# Editing a minibinder against a bacterial DUF1203 protein

The target is a bacterial protein containing a DUF1203 domain. Its binding site combines a helical stretch with neighboring loops.

Target sequence: MITITPVRPDFLAKARQAGLDDQNQPVEHLIAEGGEPCRDTLRRAQPGEKLILGSYCPFSRPGPYKEYGPIFIQAEPADTPPDLTRLPTRASTGPAYLSHMFVLRAYRENETIATAGLVSTDNAQAVLEQFFTDPEVHFVLARFAAYGCYALRLDREITGK

Starting minibinder, 80 residues: GARELLRRLKEARRNPEDARELVRSLVSEVRSHPNMSEDQKNRIGDFIFAFVMKPFVEVYEDFDPSDEEAEEILEPLFAS

This is the structural model for those sequences.
């Protein structure tokens, strides 16, 4: 079983409560034009929604692959939580959070890259599962293809089976 | 020094608006601090937010540093 993580809860708290991002810089407040990928909801924003833009680091260790990059979140907690039971490759209205092509990047425990692939909505789940057959793979990041920004994190769930 | 700053942080915990204003002000000063690496600045900034906002932010419910631990993290701000 694979666990989906949208965005760290402490990032949300600091951004919303103090207006600071992972580099402790002031966040930007903006009104959505529509389509912005919101990491707290795993959905694309509708025009007119209030958003926060800030620098996010999905890594916890120093190293050559550590990086910061821009992410959007809703300025206020959304009423509907993200669906964490499957990759967000489908939406009931409008474009899905992950659509067309995107990147899966698999990391070792020391946060170096073990492997990566460009995937489509059709084969992403199969590629993800194949990555997790390698015991060196500790977690996977999904990233948007064009701009390369963080989309979500995937971890191997520890089972008692 | 670090002890006096820690006292200010504890006092700010009483009011969420005062807490938010103090956090923003101090983090700005930390970012401007000469002779600190980005990692040191981020570590101190993260600590300040977590410490001051703990009463108002559930994610920090288990965050409970001793005064000695807190002073140690803040000490680089007062190094010459």
């Amino acid at each position: 079983m694979i666990t989906i993580t949208p965005v760290r809860p402490d990032f949300l708290a600091k951004a919303r409560q103090a207006g600071l991002d992972d580099q402790n810089q002031p966040v930007e407040h903006l009104i959505a034009e529509g389509g912005e990928p919101c990491r707290d909801t795993l959905r694309r924003a509708q025009p007119g929604e209030k958003l926060i833009l800030g620098s996010y680091c999905p890594f916890s260790r120093p190293g050559p692959y550590k990086e910061y990059g821009p992410i959007f979140i809703q300025a206020e907690p959304a009423d509907t939580p993200p669906d964490l039971t499957r990759l967000p490759t489908r939406a009931s209205t409008g474009p899905a959070y992950l659509s067309h092509m995107f990147v899966l990047r698999a990391y070792r425990e020391n946060e170096t890259i073990a492997t990566a692939g460009l995937v489509s909505t059709d084969n992403a789940q199969a590629v993800l599962e194949q990555f997790f057959t390698d015991p060196e793979v500790h977690f996977v990041l999904a990233r948007f293809a064009a701009y390369g920004c963080y989309a979500l994190r995937l971890d191997r769930e520890i089972t008692g089976k | 020094g670090a002890r006096e700053l820690l006292r200010r942080l504890k006092e700010a915990r009483r009011n969420p608006e005062d807490a938010r204003e103090l956090v923003r002000s101090l983090v700005s000063e930390v970012r401007s601090h000469p002779n600190m690496s980005e990692d040191q600045k981020n570590r101190i900034g993260d600590f300040i937010f977590a410490f001051v906002m703990k009463p108002f932010v559930e994610v920090y419910e288990d965050f409970d540093p001793s005064d000695e631990e807190a002073e140690e993290i803040l000490e680089p701000l007062f190094a010459s």

The binder's second and third helices, and the loop after them, face the target's helical residues between P9 and A18 and its loops around N24 and K66. Every structure and outcome here is computed rather than measured.

Each variant is made from the running best, and its edits carry forward only if predicted binding improves. Edited positions always belong to the binder.

## Variant 1

In silico, V to S at position 27 with F to Y at position 49 should sharply lower affinity. Binder V27 rested against target L20 and N24, and binder F49 against target A13, K14, Q17 and A18. Tyrosine's hydroxyl may be costly to bury there, but the variant has no reliable pose, and neither edit is isolated.

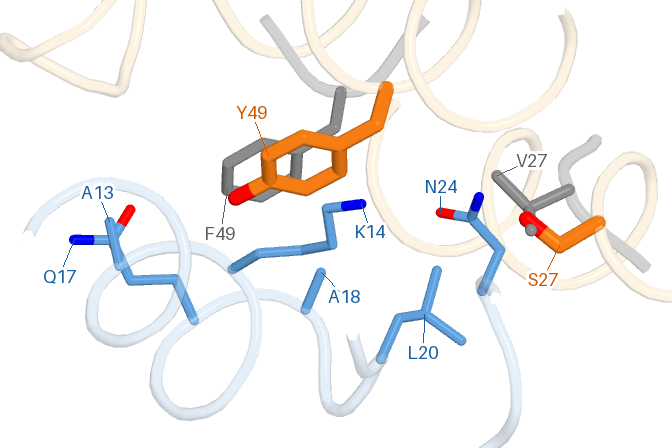
F to Y at position 49 and V to S at position 27 near target A13, K14, L20 and N24, with old side chains gray, new ones orange and target residues blue. Only one of the repeated predictions is pictured each time, with dashes for its possible hydrogen bonds; the text counts only contacts that most of the models share.

## Variant 2

Following R to S at position 20 and G to T at position 45, the binder is predicted to bind less tightly. Binder R20 hydrogen-bonded to target Q17, while binder G45 grazed target N24. The new placement is uncertain, but serine may fall short, or threonine may crowd the loop.

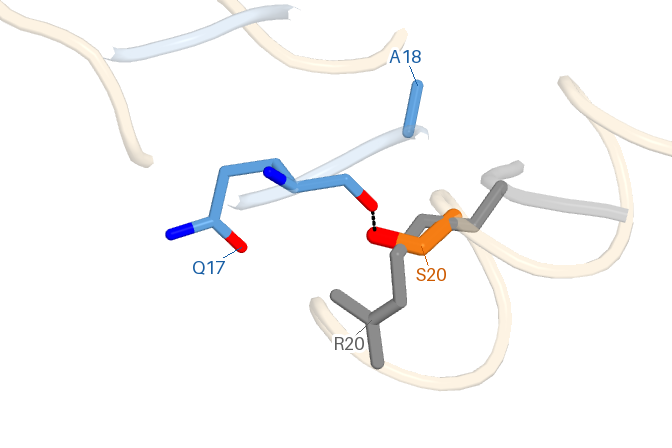
R to S at position 20, beside target Q17 and A18.

## Variant 3

As a result of R to E at position 20, R to K at position 24 and V to L at position 27, much predicted affinity is lost. The original side chains touched target Q17, A18, L20 and N24. No dependable pose emerges, so reversed charge, shorter reach and extra bulk all remain possible causes.

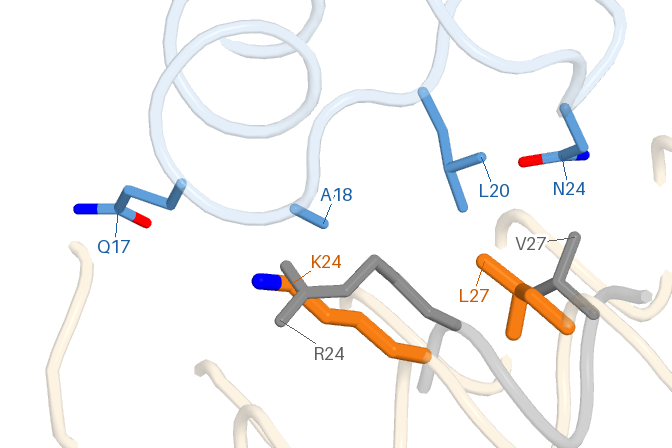
V to L at position 27 and R to K at position 24, near target A18, L20 and N24.

## Variant 4

The binder bearing R to I at position 31 and F to Y at position 49 is expected to engage the target far less tightly than the running best, and it cannot be placed with confidence. Isoleucine cannot reproduce binder R31's hydrogen bond to the backbone of target Q23. Tyrosine is again a suspect, though again it has company.

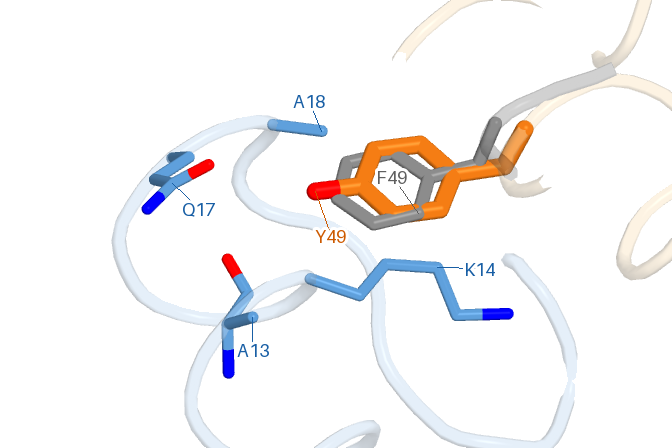
F to Y at position 49, against target A13, K14, Q17 and A18.

## Variant 5

Together, R to E at position 31, G to A at position 45 and D to S at position 46 seem unfavorable to predicted binding. Binder R31 held the target's Q23 backbone, and binder D46 formed a salt bridge with target K14 and a hydrogen bond with target N24. The edits probably weaken these links, although the new geometry is unresolved.

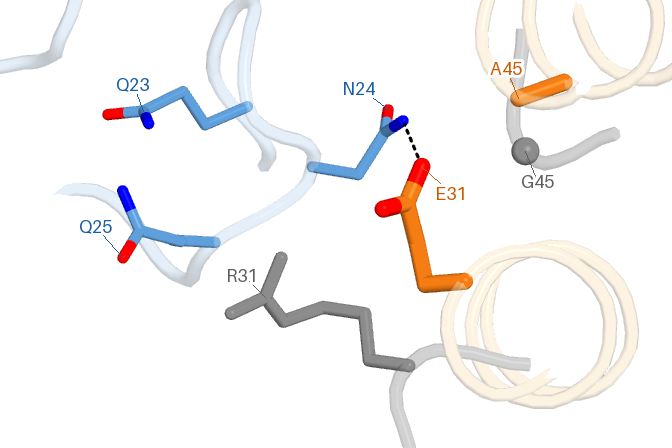
R to E at position 31 and G to A at position 45, near target Q23, N24 and Q25.

## Variant 6

With D to E at position 46 and F to D at position 49, modelled binding trails the running best by a wide margin. No trustworthy complex results. Aspartate puts a water-loving charge where a ring covered the target helix, and the longer glutamate may misalign the bridge to target K14.

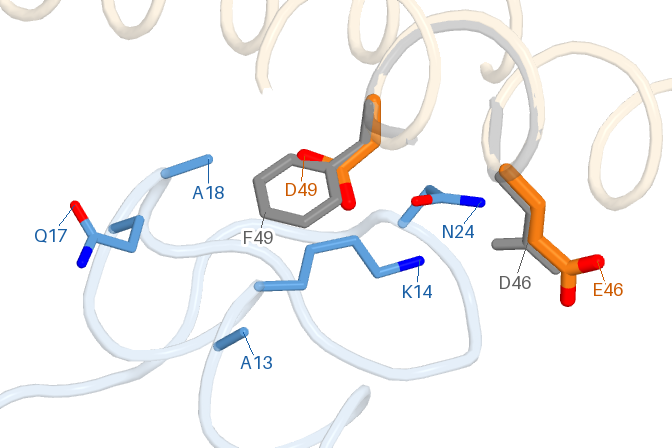
F to D at position 49 and D to E at position 46, overlaid on the earlier pose near target A13, K14 and N24.

## Variant 7

In silico, D to Q at position 39, N to R at position 42 and V to I at position 59 should raise affinity. Binder N42 contacted target Q23, N24 and Y68. The longer arginine keeps the hydrogen bond to target Y68 and forms a salt bridge with target D22, despite the nearby positive charges of target R8 and K66.

Position 39 trades a salt bridge with target K66 for contact with target P62, binder I59 still lies against target P9 and D10, and binder D46 loses its bond to target N24. The new salt bridge plausibly helps, but credit belongs to the trio, which becomes part of the running best.

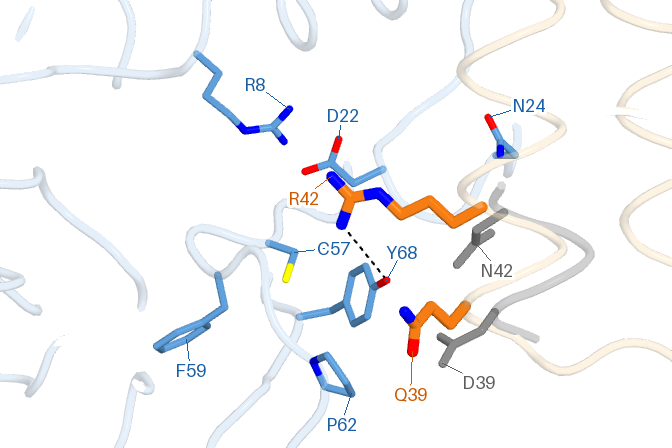
N to R at position 42 and D to Q at position 39, near target R8, D22, P62 and Y68.

## Variant 8

Following R to I at position 20, K to G at position 41 and F to Q at position 49, the binder is predicted to bind much less tightly, with no settled pose. Isoleucine cannot make arginine's hydrogen bonds to target Q17, and glutamine lacks the ring's broad nonpolar face. Binder K41 only skimmed target N24, but glycine could loosen its helix.

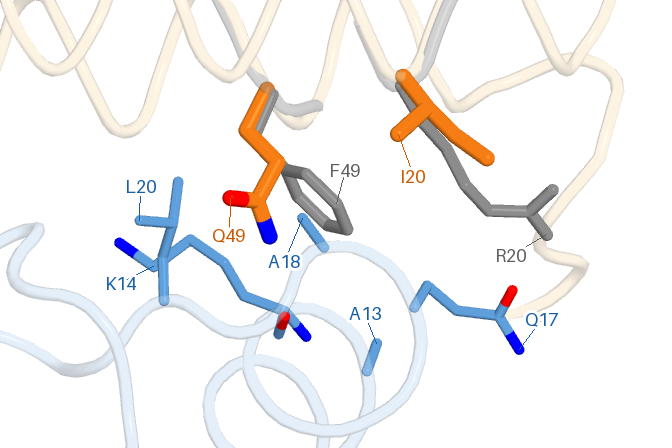
F to Q at position 49 and R to I at position 20, overlaid on the earlier pose near target K14, Q17 and A18.

## Variant 9

As a result of R to K at position 31 and D to S at position 46, computed affinity drops steeply. In the running best, binder R31 bonds to the backbone of target N24, and binder D46 pairs with target K14. The variant's orientation is unclear, but lysine may lack arginine's reach, and serine cannot form a salt bridge.

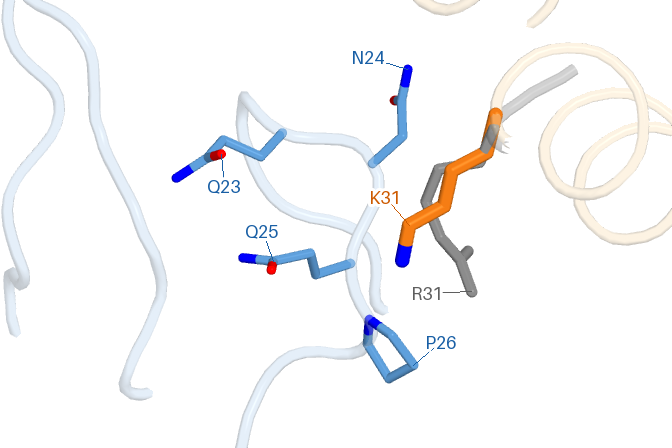
R to K at position 31, beside target Q23 through P26.

## Variant 10

The binder bearing G to Q at position 45 and F to H at position 49 is expected to engage far less tightly than the running best. Histidine is aromatic but smaller and more polar than phenylalanine, so it may cover the target helix poorly. Glutamine also adds bulk near target N24. Without a credible pose, both explanations are tentative.

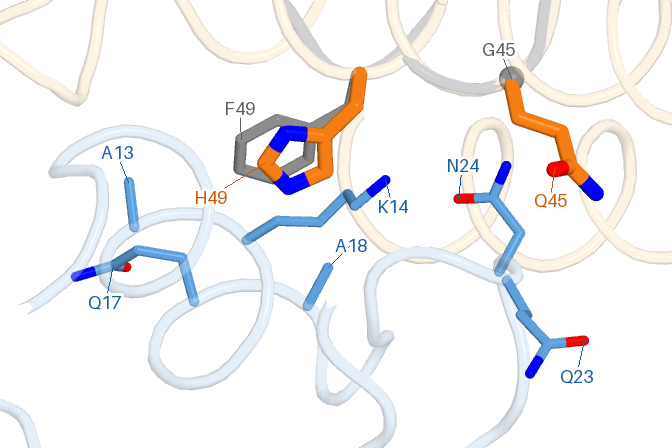
F to H at position 49 and G to Q at position 45, overlaid on the earlier pose near target K14, Q17 and N24.

## Variant 11

Placed in the running best, R to I at position 20, R to N at position 42 and I to V at position 59 seem unfavorable to predicted binding. Binder I20 merely brushes target Q17, and binder N42 leans on target Q23, giving up the links to target D22 and Y68. Valine retains contact with target P9 and D10.

Elsewhere, binder D46 regains its bond to target N24, while binder F49 loses contact with target Q17. The missing arginine interactions probably outweigh that recovery.

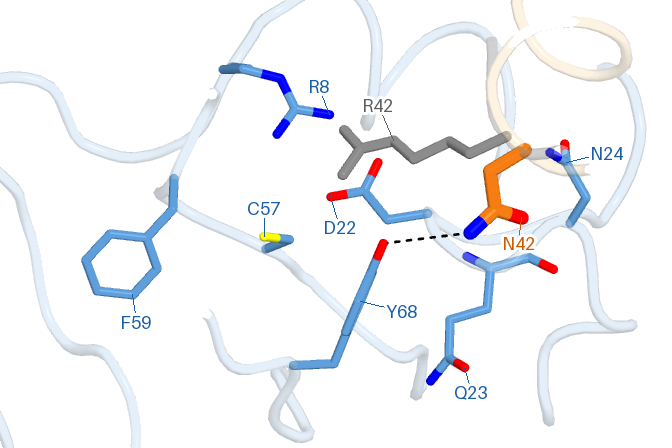
R to N at position 42, among target D22, Q23, N24 and Y68.

## Variant 12

With R to H at position 20, Q to M at position 39 and F to E at position 49, modelled binding falls far behind the running best. The edits disturb contacts with the target helix and target P62, leaving no convincing arrangement. Burying a charge in place of phenylalanine is a likely cost, though not an isolated one.

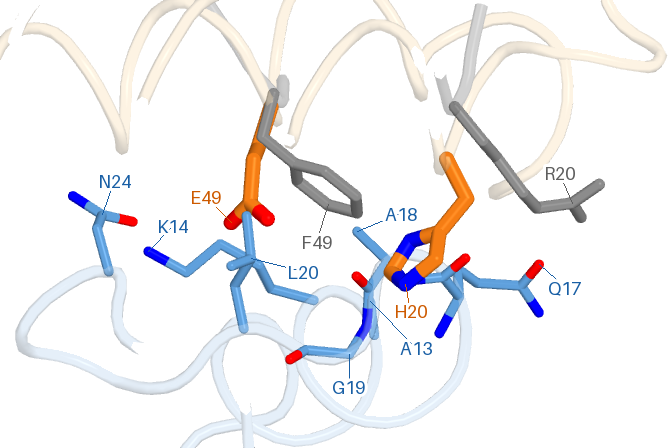
F to E at position 49 and R to H at position 20, overlaid on the earlier pose near target A13, K14, Q17 and A18.

## Variant 13

In silico, G to S at position 45 with I to R at position 59 should greatly lower affinity. Binder I59 sat against target P9 and D10. Arginine might look like a partner for that aspartate, but no reliable pose supports the pairing. Compact nonpolar contact may matter more, or serine may crowd target N24.

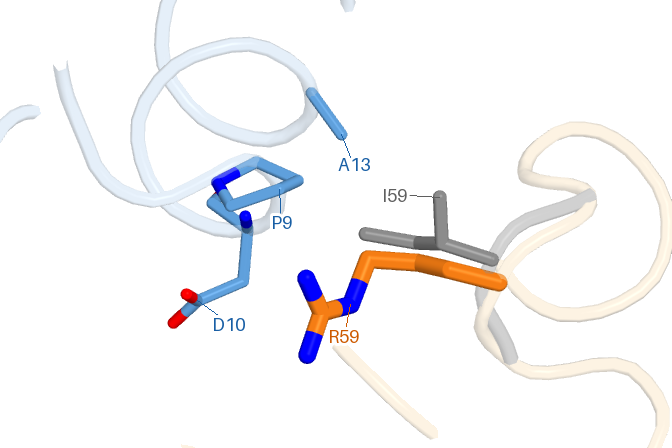
I to R at position 59, beside target P9, D10 and A13.

## Variant 14

Following D to V at position 46 and I to V at position 59, the binder is predicted to bind far less tightly, and its placement becomes doubtful. Valine at 59 maintained contact with target P9 and D10 in earlier designs, so suspicion falls mainly on removing the acid that paired with target K14.

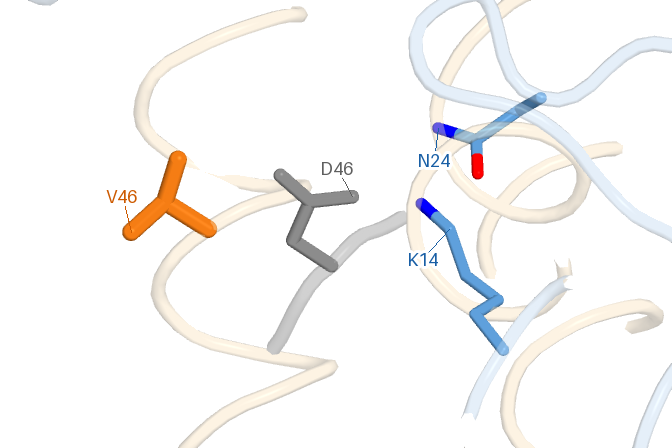
D to V at position 46, overlaid on the earlier pose beside target K14 and N24.

## Variant 15

As a result of V to S at position 27 and E to K at position 61, considerable predicted affinity is gained, and both edits carry forward. Serine keeps valine's contact with target L20 but lets go of target N24. Binder R31 now touches target Q25, binder K41 gains a backbone hydrogen bond with target N24, and binder R42 bonds to the backbone of target F59.

A smaller side chain may let the target loop settle closer. Position 61 has no stable target contact before or after, though its charge reversal could contribute. The same serine appeared in variant 1, suggesting that tyrosine or the different background drove that loss.

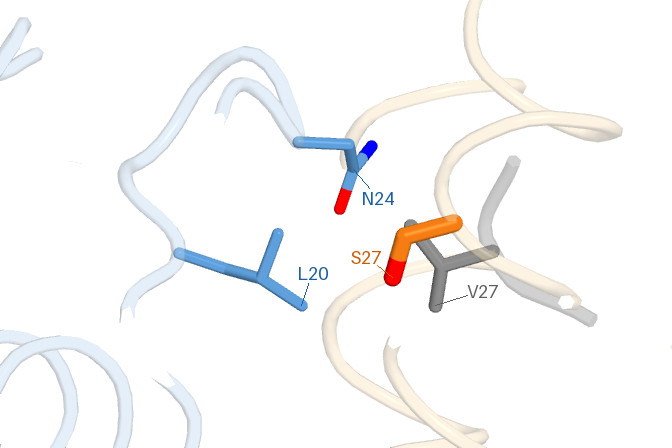
V to S at position 27, beside target L20 and N24.

## Variant 16

The binder bearing K to W at position 41 and M to E at position 53 is expected to engage much less tightly than the running best. Its new contacts cannot be trusted. Bulky tryptophan may disrupt the backbone bond with target N24, while glutamate introduces charge where methionine lightly touched target Q17.

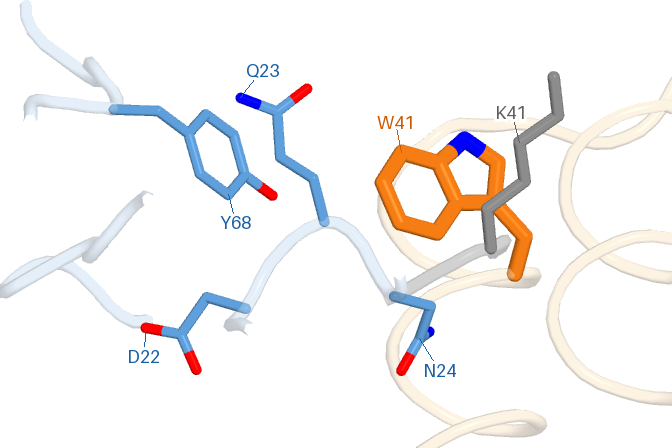
K to W at position 41, near target D22, Q23, N24 and Y68.

## Variant 17

Together, R to Y at position 24, Q to P at position 39 and M to V at position 53 seem strongly unfavorable to predicted binding, and no clear pose remains. Binder R24 hydrogen-bonded to the backbone of target A18, while the other two made only glancing contacts. Tyrosine may forfeit that bond, and proline or valine could distort the third helix.

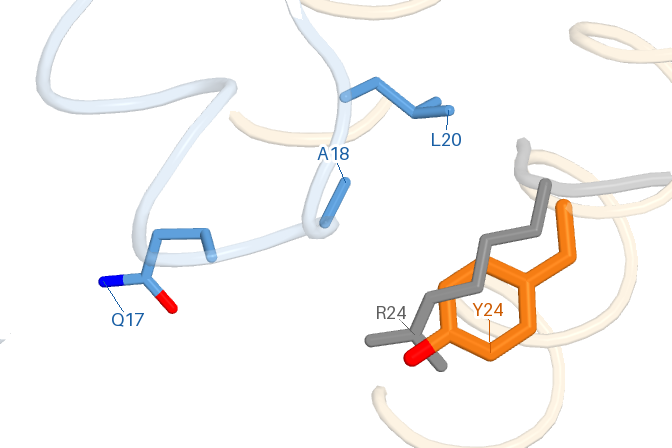
R to Y at position 24, overlaid on the earlier pose near target Q17, A18 and L20.

## Variant 18

With D to E at position 18 and A to G at position 19, modelled binding surpasses that of the running best, so both edits are kept. Neither position steadily touches the target, before or after. Next door, binder R20 exchanges its bond to the backbone of target Q17 for packing against that residue. These contacts do not readily explain the gain.

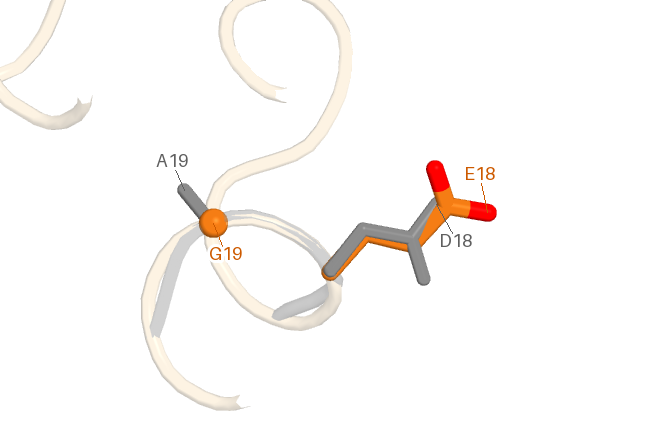
D to E at position 18 and A to G at position 19, with no target residue close enough to draw.

## What this target wants

Variant 18 is the overall best, with a confidently modelled interface and far better predicted binding than the start. It combines the edits of variants 7, 15 and 18.

Final sequence: GARELLRRLKEARRNPEEGRELVRSLSSEVRSHPNMSEQQKRRIGDFIFAFVMKPFVEIYKDFDPSDEEAEEILEPLFAS

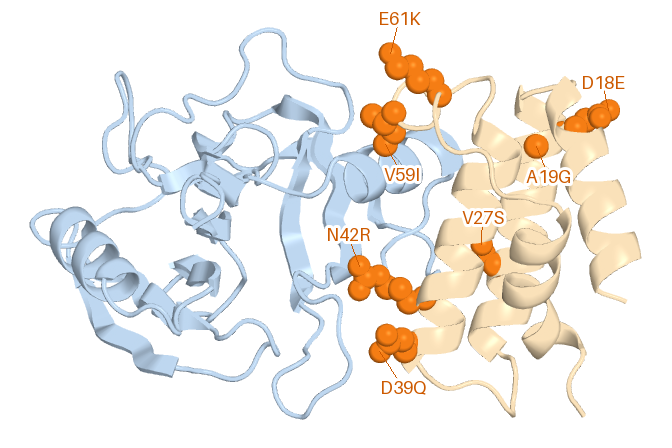
The whole final complex, with the target pale blue, the binder pale orange and side chains that differ from the start as orange spheres.

Along the target helix, the predictions favor phenylalanine at binder position 49, aspartate at 46 to pair with target K14, and a branched nonpolar residue at 59 against target P9 and D10. Arginines at binder positions 20, 24 and 31 supply hydrogen bonds to target Q17 and the backbones of target A18 and N24.

Facing the loops, they favor arginine at binder position 42 to reach target D22, a small serine at 27 beside target L20, and lysine at 41 by target N24. In the final model, binder E38 and Q39 also engage target K66, with the former bonding to target Y68 and the latter touching target P62.

The predictions argue against polar or charged replacements for binder F49, removing the acid at 46, replacing the interface arginines, or enlarging binder G45. Because every variant combines edits, these preferences are inferences from groups of changes rather than verdicts on single residues.